The target is a bacterial DUF2288 domain-containing protein, possibly a single domain of it.

Target sequence: MPDLRAELIANLDESEWEWLIPHVKRDAVILVTPKLNLLDVGIAIAGDKISEVQQWIDQQLLAKPSTVQLGEWNANPNKRFSTLIIQPYVLIQEIPTTSE

The binder is a nanobody, which starts from this sequence: QVQLVESGGGLVQAGGSLRLSCAASGFDPNIFLMAWFRRAPGKEREFVAAILLSAGSPYYADSVKGRFTISRDHAKNTVSLQMNSLRPEDTAVYYCAAQVRGRFKGGGGNEFAYWGQGTRVTVSA

The site on the target combines helical residues, including R5, I9, W19 and L20, with strand residues such as L12, D13, E14 and I85. Numbering is sequential along each chain rather than by an antibody scheme. Every structure and binding verdict here comes from computation, not experiment. Each variant makes one substitution in the template, the best design up to that point, and is compared with it.

## Variant 1

What does K to M at position 105, in the binder's CDR3, do?

Prediction: It is predicted to impair binding. K105 rests against target W19, whereas the methionine variant cannot be placed reliably on the target. Methionine has a similar length but no charge, so the lysine's amino group may matter.

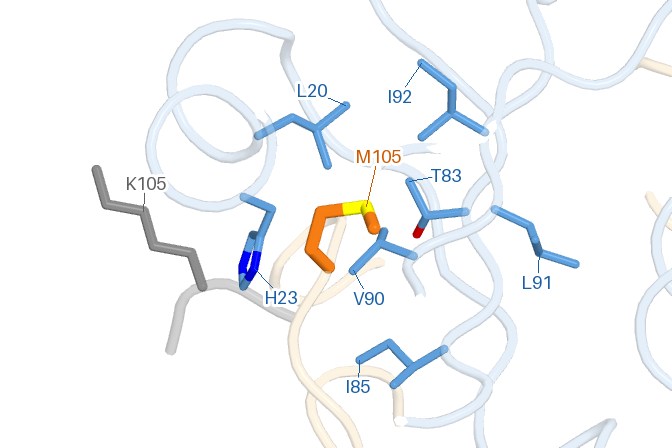
K to M at position 105, overlaid on the template's pose, with the old side chain gray, the new one orange and target residues, including L20, H23 and I85, blue. The close-ups each come from a single predicted structure, whose polar contacts are dashed; the discussion ignores those that don't recur across predictions.

## Variant 2

How does K to G at position 105 compare with the template?

Prediction: This variant is predicted to bind more weakly. Glycine has no side chain to offer target W19 and may loosen the loop. No dependable binding mode emerges, and K105 stays.

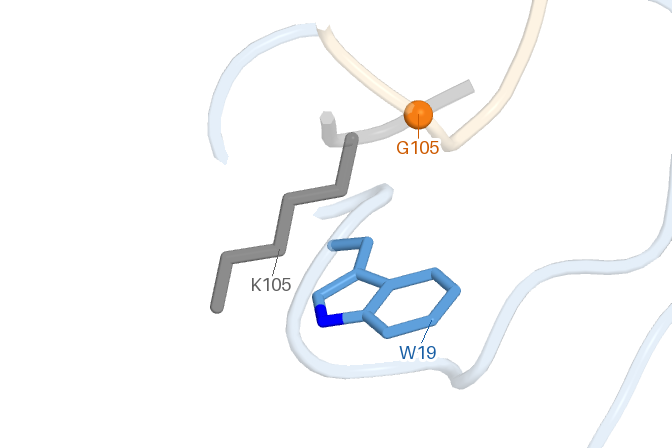
K to G at position 105, beside target W19.

## Variant 3

What follows from R to S at position 101, also in CDR3?

Prediction: The substitution is predicted to be harmful. R101 forms a salt bridge with target E14 and lies against target R80, despite their like charges. Serine offers neither that reach nor that charge, which may be why its complex is uncertain.

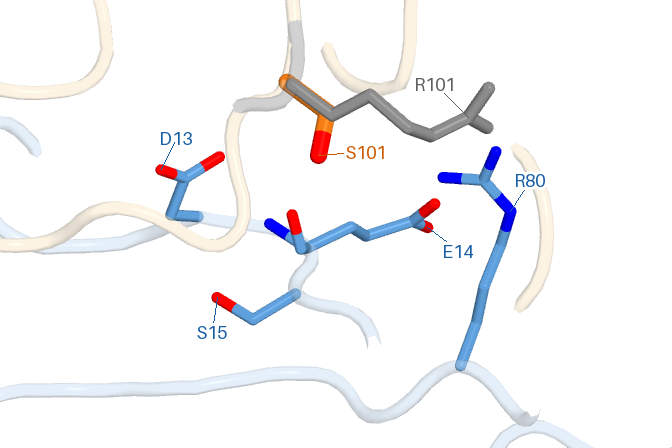
R to S at position 101, overlaid on the template's pose near target E14 and R80.

## Variant 4

In CDR2, what is the effect of P to D at position 58?

Prediction: It is predicted to improve binding, and D58 enters the template. Both residues only graze target N37, and binder S54 loses its hydrogen bond to target E14, so the contacts do not explain the gain. Release of proline's backbone constraint is one possibility.

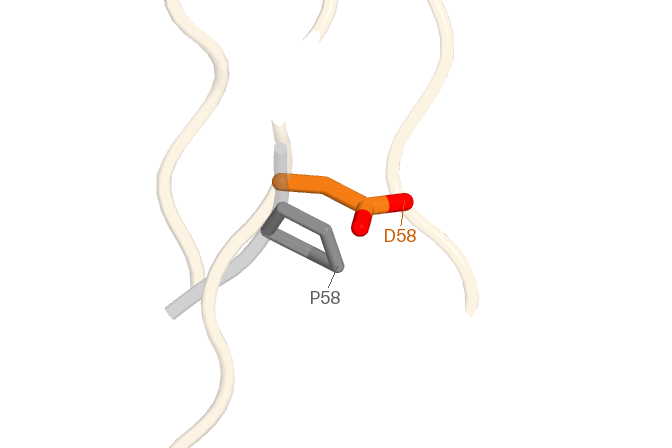
P to D at position 58, with no target residue close enough to draw.

## Variant 5

How does the binder respond to F to Y at position 32, in CDR1?

Prediction: The change is predicted to be severely damaging. F32 sits against target L12, D13 and E14, but the tyrosine variant finds no convincing fit. The added hydroxyl may lack room, or be buried without a hydrogen-bond partner.

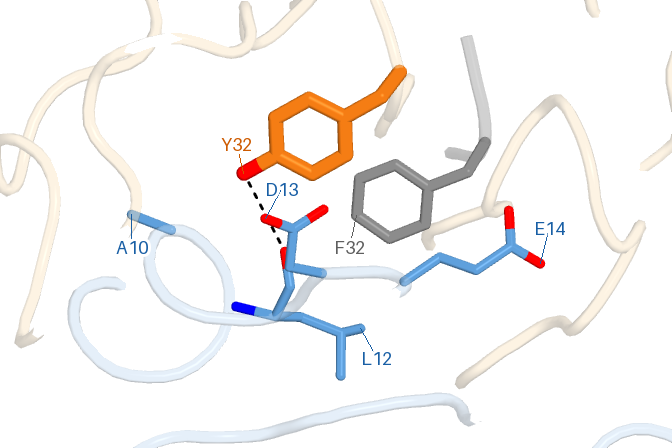
F to Y at position 32, with target A10, L12, D13 and E14.

## Variant 6

What happens with R to P at position 101?

Prediction: Proline is predicted to destabilize the complex. Arginine lies along target E14 and R80 in this template, and with proline the binder's placement becomes unclear. As with serine, losing the long, charged side chain is a plausible cause.

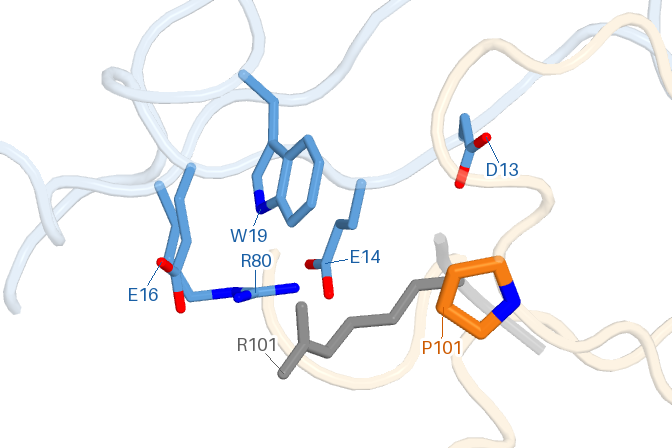
R to P at position 101, near target E14, E16 and R80.

## Variant 7

Does G to A at position 102, in CDR3, alter binding?

Prediction: Weaker binding is predicted. The backbone of G102 hydrogen-bonds to target D13, while the alanine variant yields no trustworthy arrangement. The loop may need glycine's small size or unusual backbone angles here.

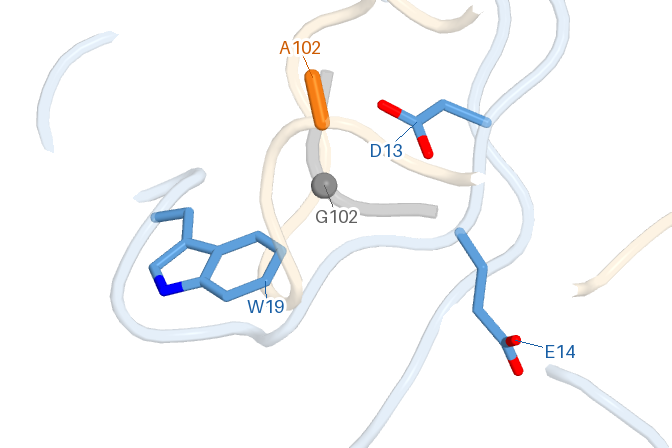
G to A at position 102, overlaid on the template's pose with target D13, E14 and W19.

## Variant 8

What comes of D to T at position 58?

Prediction: Threonine is predicted to be tolerated, with binding about unchanged. A glancing contact with target N37 becomes a backbone hydrogen bond, without net benefit. Aspartate's charge therefore seems unnecessary, though the template keeps D58.

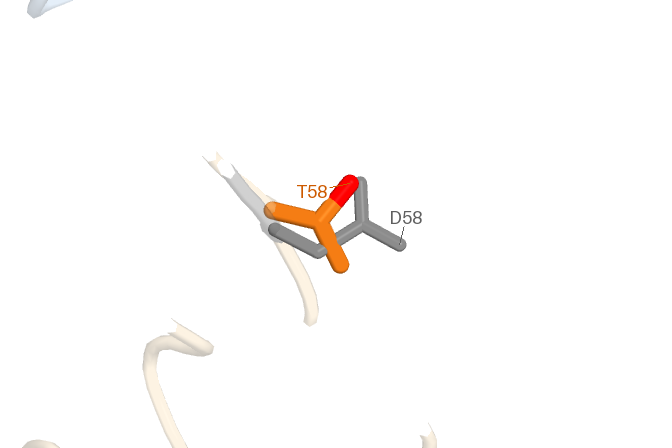
D to T at position 58, with no target residue within drawing range.

## Variant 9

How does R to Y at position 101 fare?

Prediction: The variant is predicted to bind much more weakly. Arginine's contacts with target E14 and R80 give way to a poorly defined complex. A rigid, neutral ring probably cannot stand in for a flexible, positive chain beside the target's glutamates.

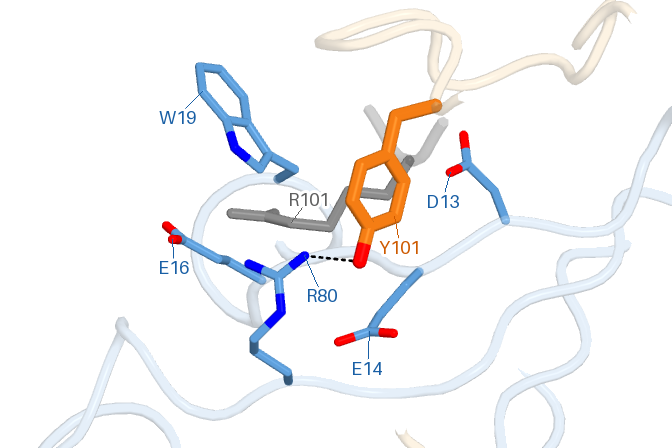
R to Y at position 101, among target E14, E16, W19 and R80.

## Variant 10

What does L to M at position 52, in CDR2, change?

Prediction: It is predicted to stabilize the complex, and M52 is carried forward. Leucine only brushes target L12 and S82, whereas methionine settles against both, probably because its unbranched chain reaches farther. The gain comes even though binder L33 loses contact with target L12.

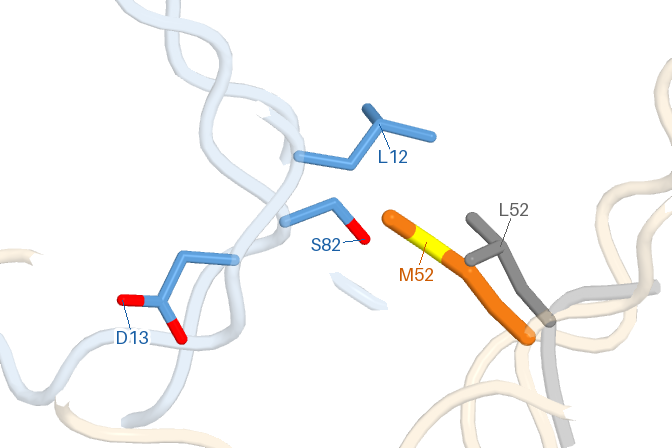
L to M at position 52, with target L12, D13 and S82.

## Variant 11

In CDR3, what results from R to P at position 103?

Prediction: This substitution is predicted to be damaging. R103 hydrogen-bonds to the backbone of target A10 and L12 and makes a backbone hydrogen bond with D13. Proline, which cannot donate hydrogen bonds, keeps no stable contact. Binder R101 also trades its salt bridge with target E16 for one with E14 and loses packing, and a new bridge from binder K65 to target D40 does not compensate.

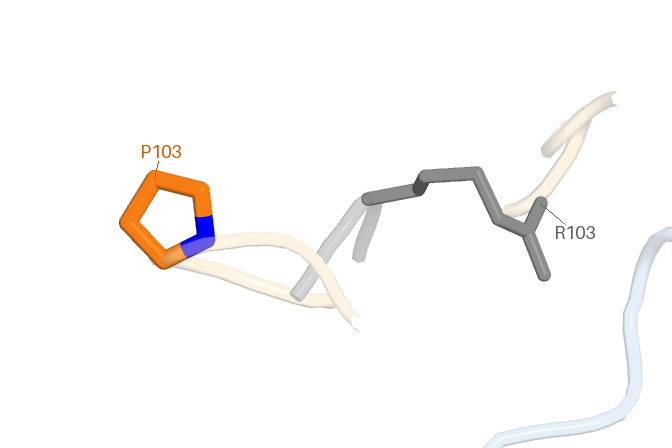
R to P at position 103, with the template overlaid on the new pose and no target residue near enough to show.

## Variant 12

What is expected of A to S at position 50, in CDR2?

Prediction: Serine is predicted to impair binding. Both residues make only faint contact with target I9, so the contacts leave the loss unexplained. A hydroxyl may be unwelcome beside that hydrophobic side chain.

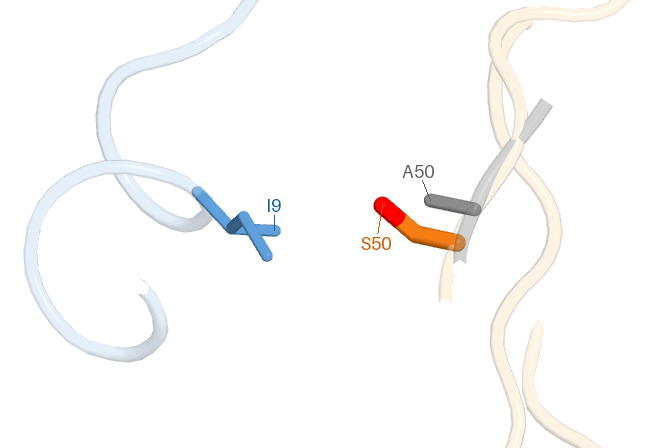
A to S at position 50, next to target I9.

## Variant 13

With M52 now in the template, what does F to Y at position 32 do?

Prediction: It is again predicted to be very harmful. Phenylalanine still covers target L12, D13 and E14, and tyrosine still leaves the binding mode unresolved. The hydroxyl appears costly in either background.

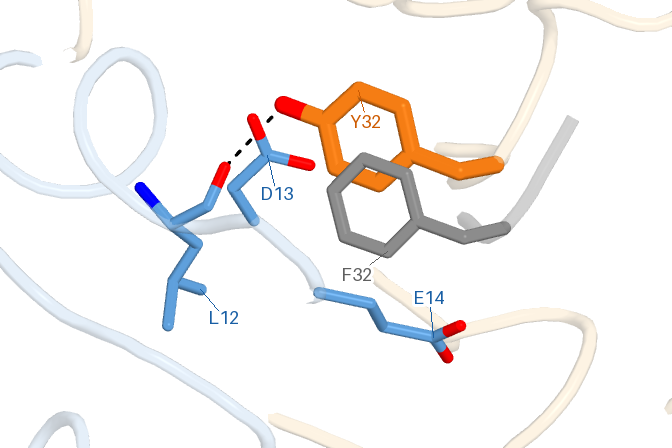
F to Y at position 32, alongside target L12, D13 and E14.

## Variant 14

How does S to G at position 57, in CDR2, affect the complex?

Prediction: Glycine is predicted to destabilize it. A marginal contact with target Q93 is exchanged for an equally marginal one with N37, which explains little. Extra loop flexibility could be the cost.

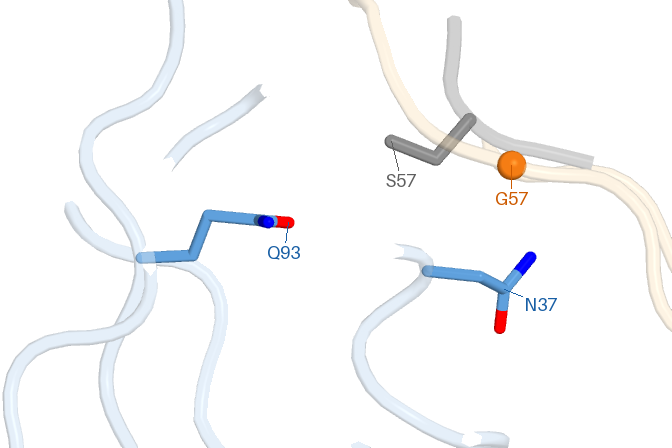
S to G at position 57, with target N37 and Q93.

## Variant 15

What about F to L at position 32?

Prediction: Leucine is predicted to impair binding greatly. Of target L12, D13 and E14, it retains only D13, and the binder shifts. Binder M52 loses target S82, and R101 loses its salt bridge to target E16. New contacts from binder L33, S54 and K65 do not offset this. Together with the tyrosine results, this suggests a need for a flat, nonpolar ring.

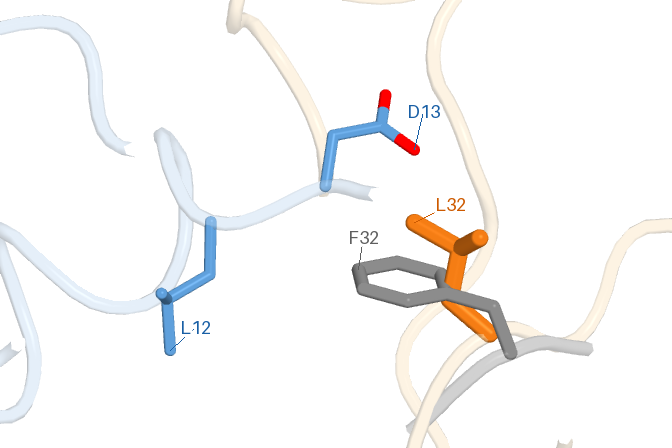
F to L at position 32, with the template overlaid on the new pose near target L12 and D13.

## Variant 16

What is the consequence of G to R at position 102?

Prediction: Arginine is predicted to be harmful. The backbone hydrogen bond to target D13 disappears, and R102 finds no lasting partner. The binder moves, bringing its E46 near the like-charged target D3 and switching its R101 salt bridge from target E16 to E14. As with alanine, a side chain seems to disturb this part of the loop.

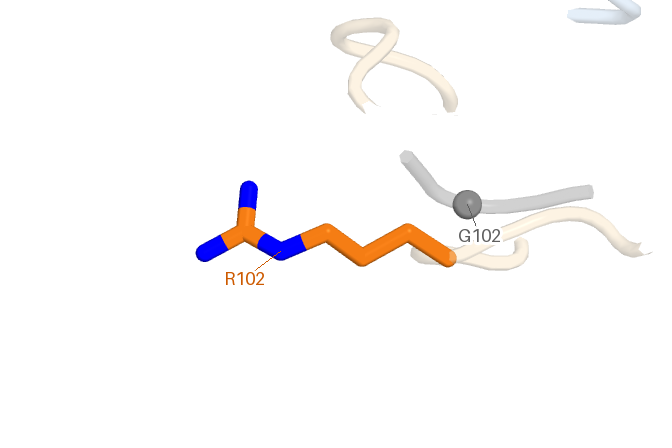
G to R at position 102, with the template overlaid on the new pose and no target residue in range.

## Variant 17

In CDR3, how does F to L at position 104 perform?

Prediction: It is predicted to be highly advantageous, and L104 joins the template. Leucine keeps the backbone hydrogen bond to target D13 and the packing with W19, L20, H23, I85 and V90, giving up only the packing against D13. Binder L33 regains target L12, and R101 adds contact with target E16 and a hydrogen bond to the E14 backbone, although R103 loses its bond to the target L12 backbone. The smaller, branched side chain may fit this largely hydrophobic pocket in a way that lets its neighbours settle.

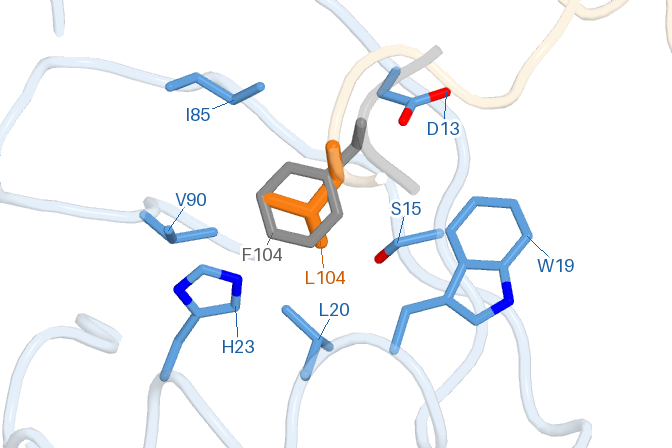
F to L at position 104, among target W19, L20, H23, I85 and V90.

## Variant 18

Where does L to M at position 104 lead?

Prediction: The methionine variant is predicted to bind more weakly. It holds most of the pocket but loses target W19. Binder R101 gives up its packing with target E16 and its bond to the E14 backbone, while R103 swaps a hydrogen bond to target N11 for one to the L12 backbone. Shape seems to count here as well as hydrophobicity.

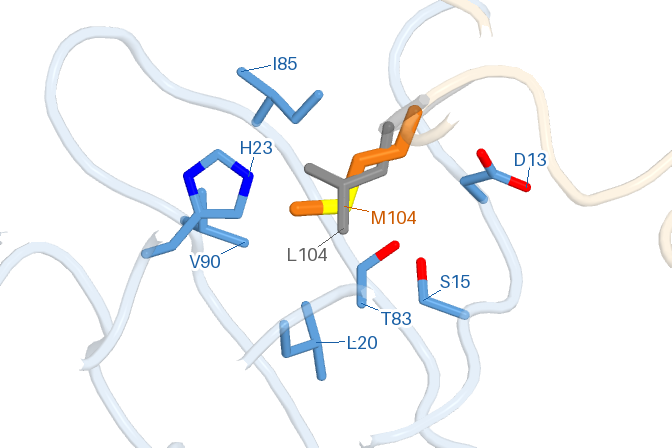
L to M at position 104, with target L20, H23, I85 and V90.

## Variant 19

What does K to F at position 105 bring?

Prediction: It is predicted to be damaging. Lysine contacts target W19, while phenylalanine also reaches D13, S15, L20, T83 and I85. However, binder R101 loses its hydrogen bond to the target E14 backbone, and R103 loses its bond to target N11 and its packing against D13. The wider contact may come at the neighbours' expense, and, like methionine and glycine, phenylalanine removes a possibly useful charge.

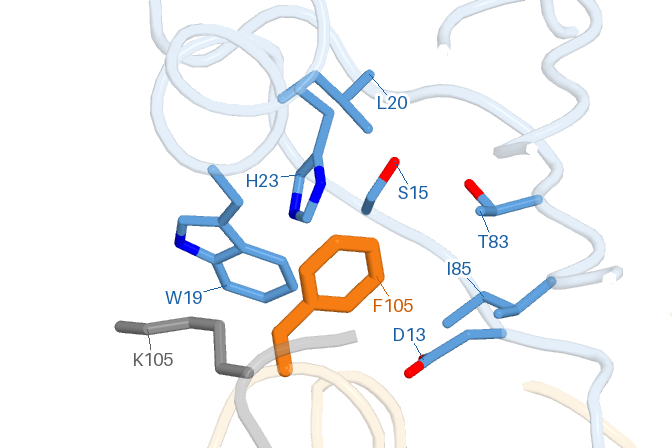
K to F at position 105, near target D13, W19, L20 and I85.

## The resulting design

The best design overall is variant 17: QVQLVESGGGLVQAGGSLRLSCAASGFDPNIFLMAWFRRAPGKEREFVAAIMLSAGSDYYADSVKGRFTISRDHAKNTVSLQMNSLRPEDTAVYYCAAQVRGRLKGGGGNEFAYWGQGTRVTVSA

It combines P to D at position 58, L to M at position 52 and F to L at position 104, and is predicted to bind much more tightly than the start.

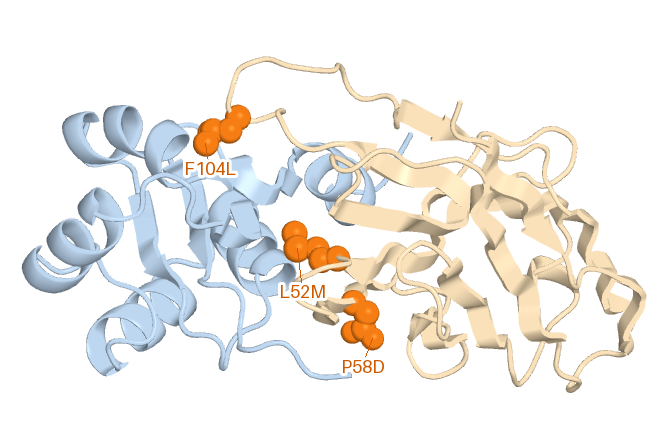
The whole final complex, with the target pale blue, the binder pale orange and the substituted side chains M52, D58 and L104 as orange spheres.

The predictions favor a binder whose CDR3 hydrogen-bonds along the target strand at D13 and E14. That means a long, positive arginine at 101 beside target E14 and E16, glycine at 102, and a hydrogen-bond donor such as arginine at 103. Leucine at 104 suits the pocket around target L20, I85 and V90 better than phenylalanine or methionine, and lysine is preferred at 105, against target W19.

Around target L12, the models favor phenylalanine at binder position 32 and methionine at 52. Alanine at 50 and serine at 57 are worth keeping despite their light contacts, and position 58 accepts aspartate or threonine. Binder F47 and Y59 lie against target I9, and binder D62 pairs with target R5, though no variant tests these positions.

The predictions argue most strongly against tyrosine or leucine at 32 and tyrosine at 101. They also disfavor proline at 101 or 103, a side chain at 102, and extra hydrophobic contact that costs CDR3 its hydrogen bonds.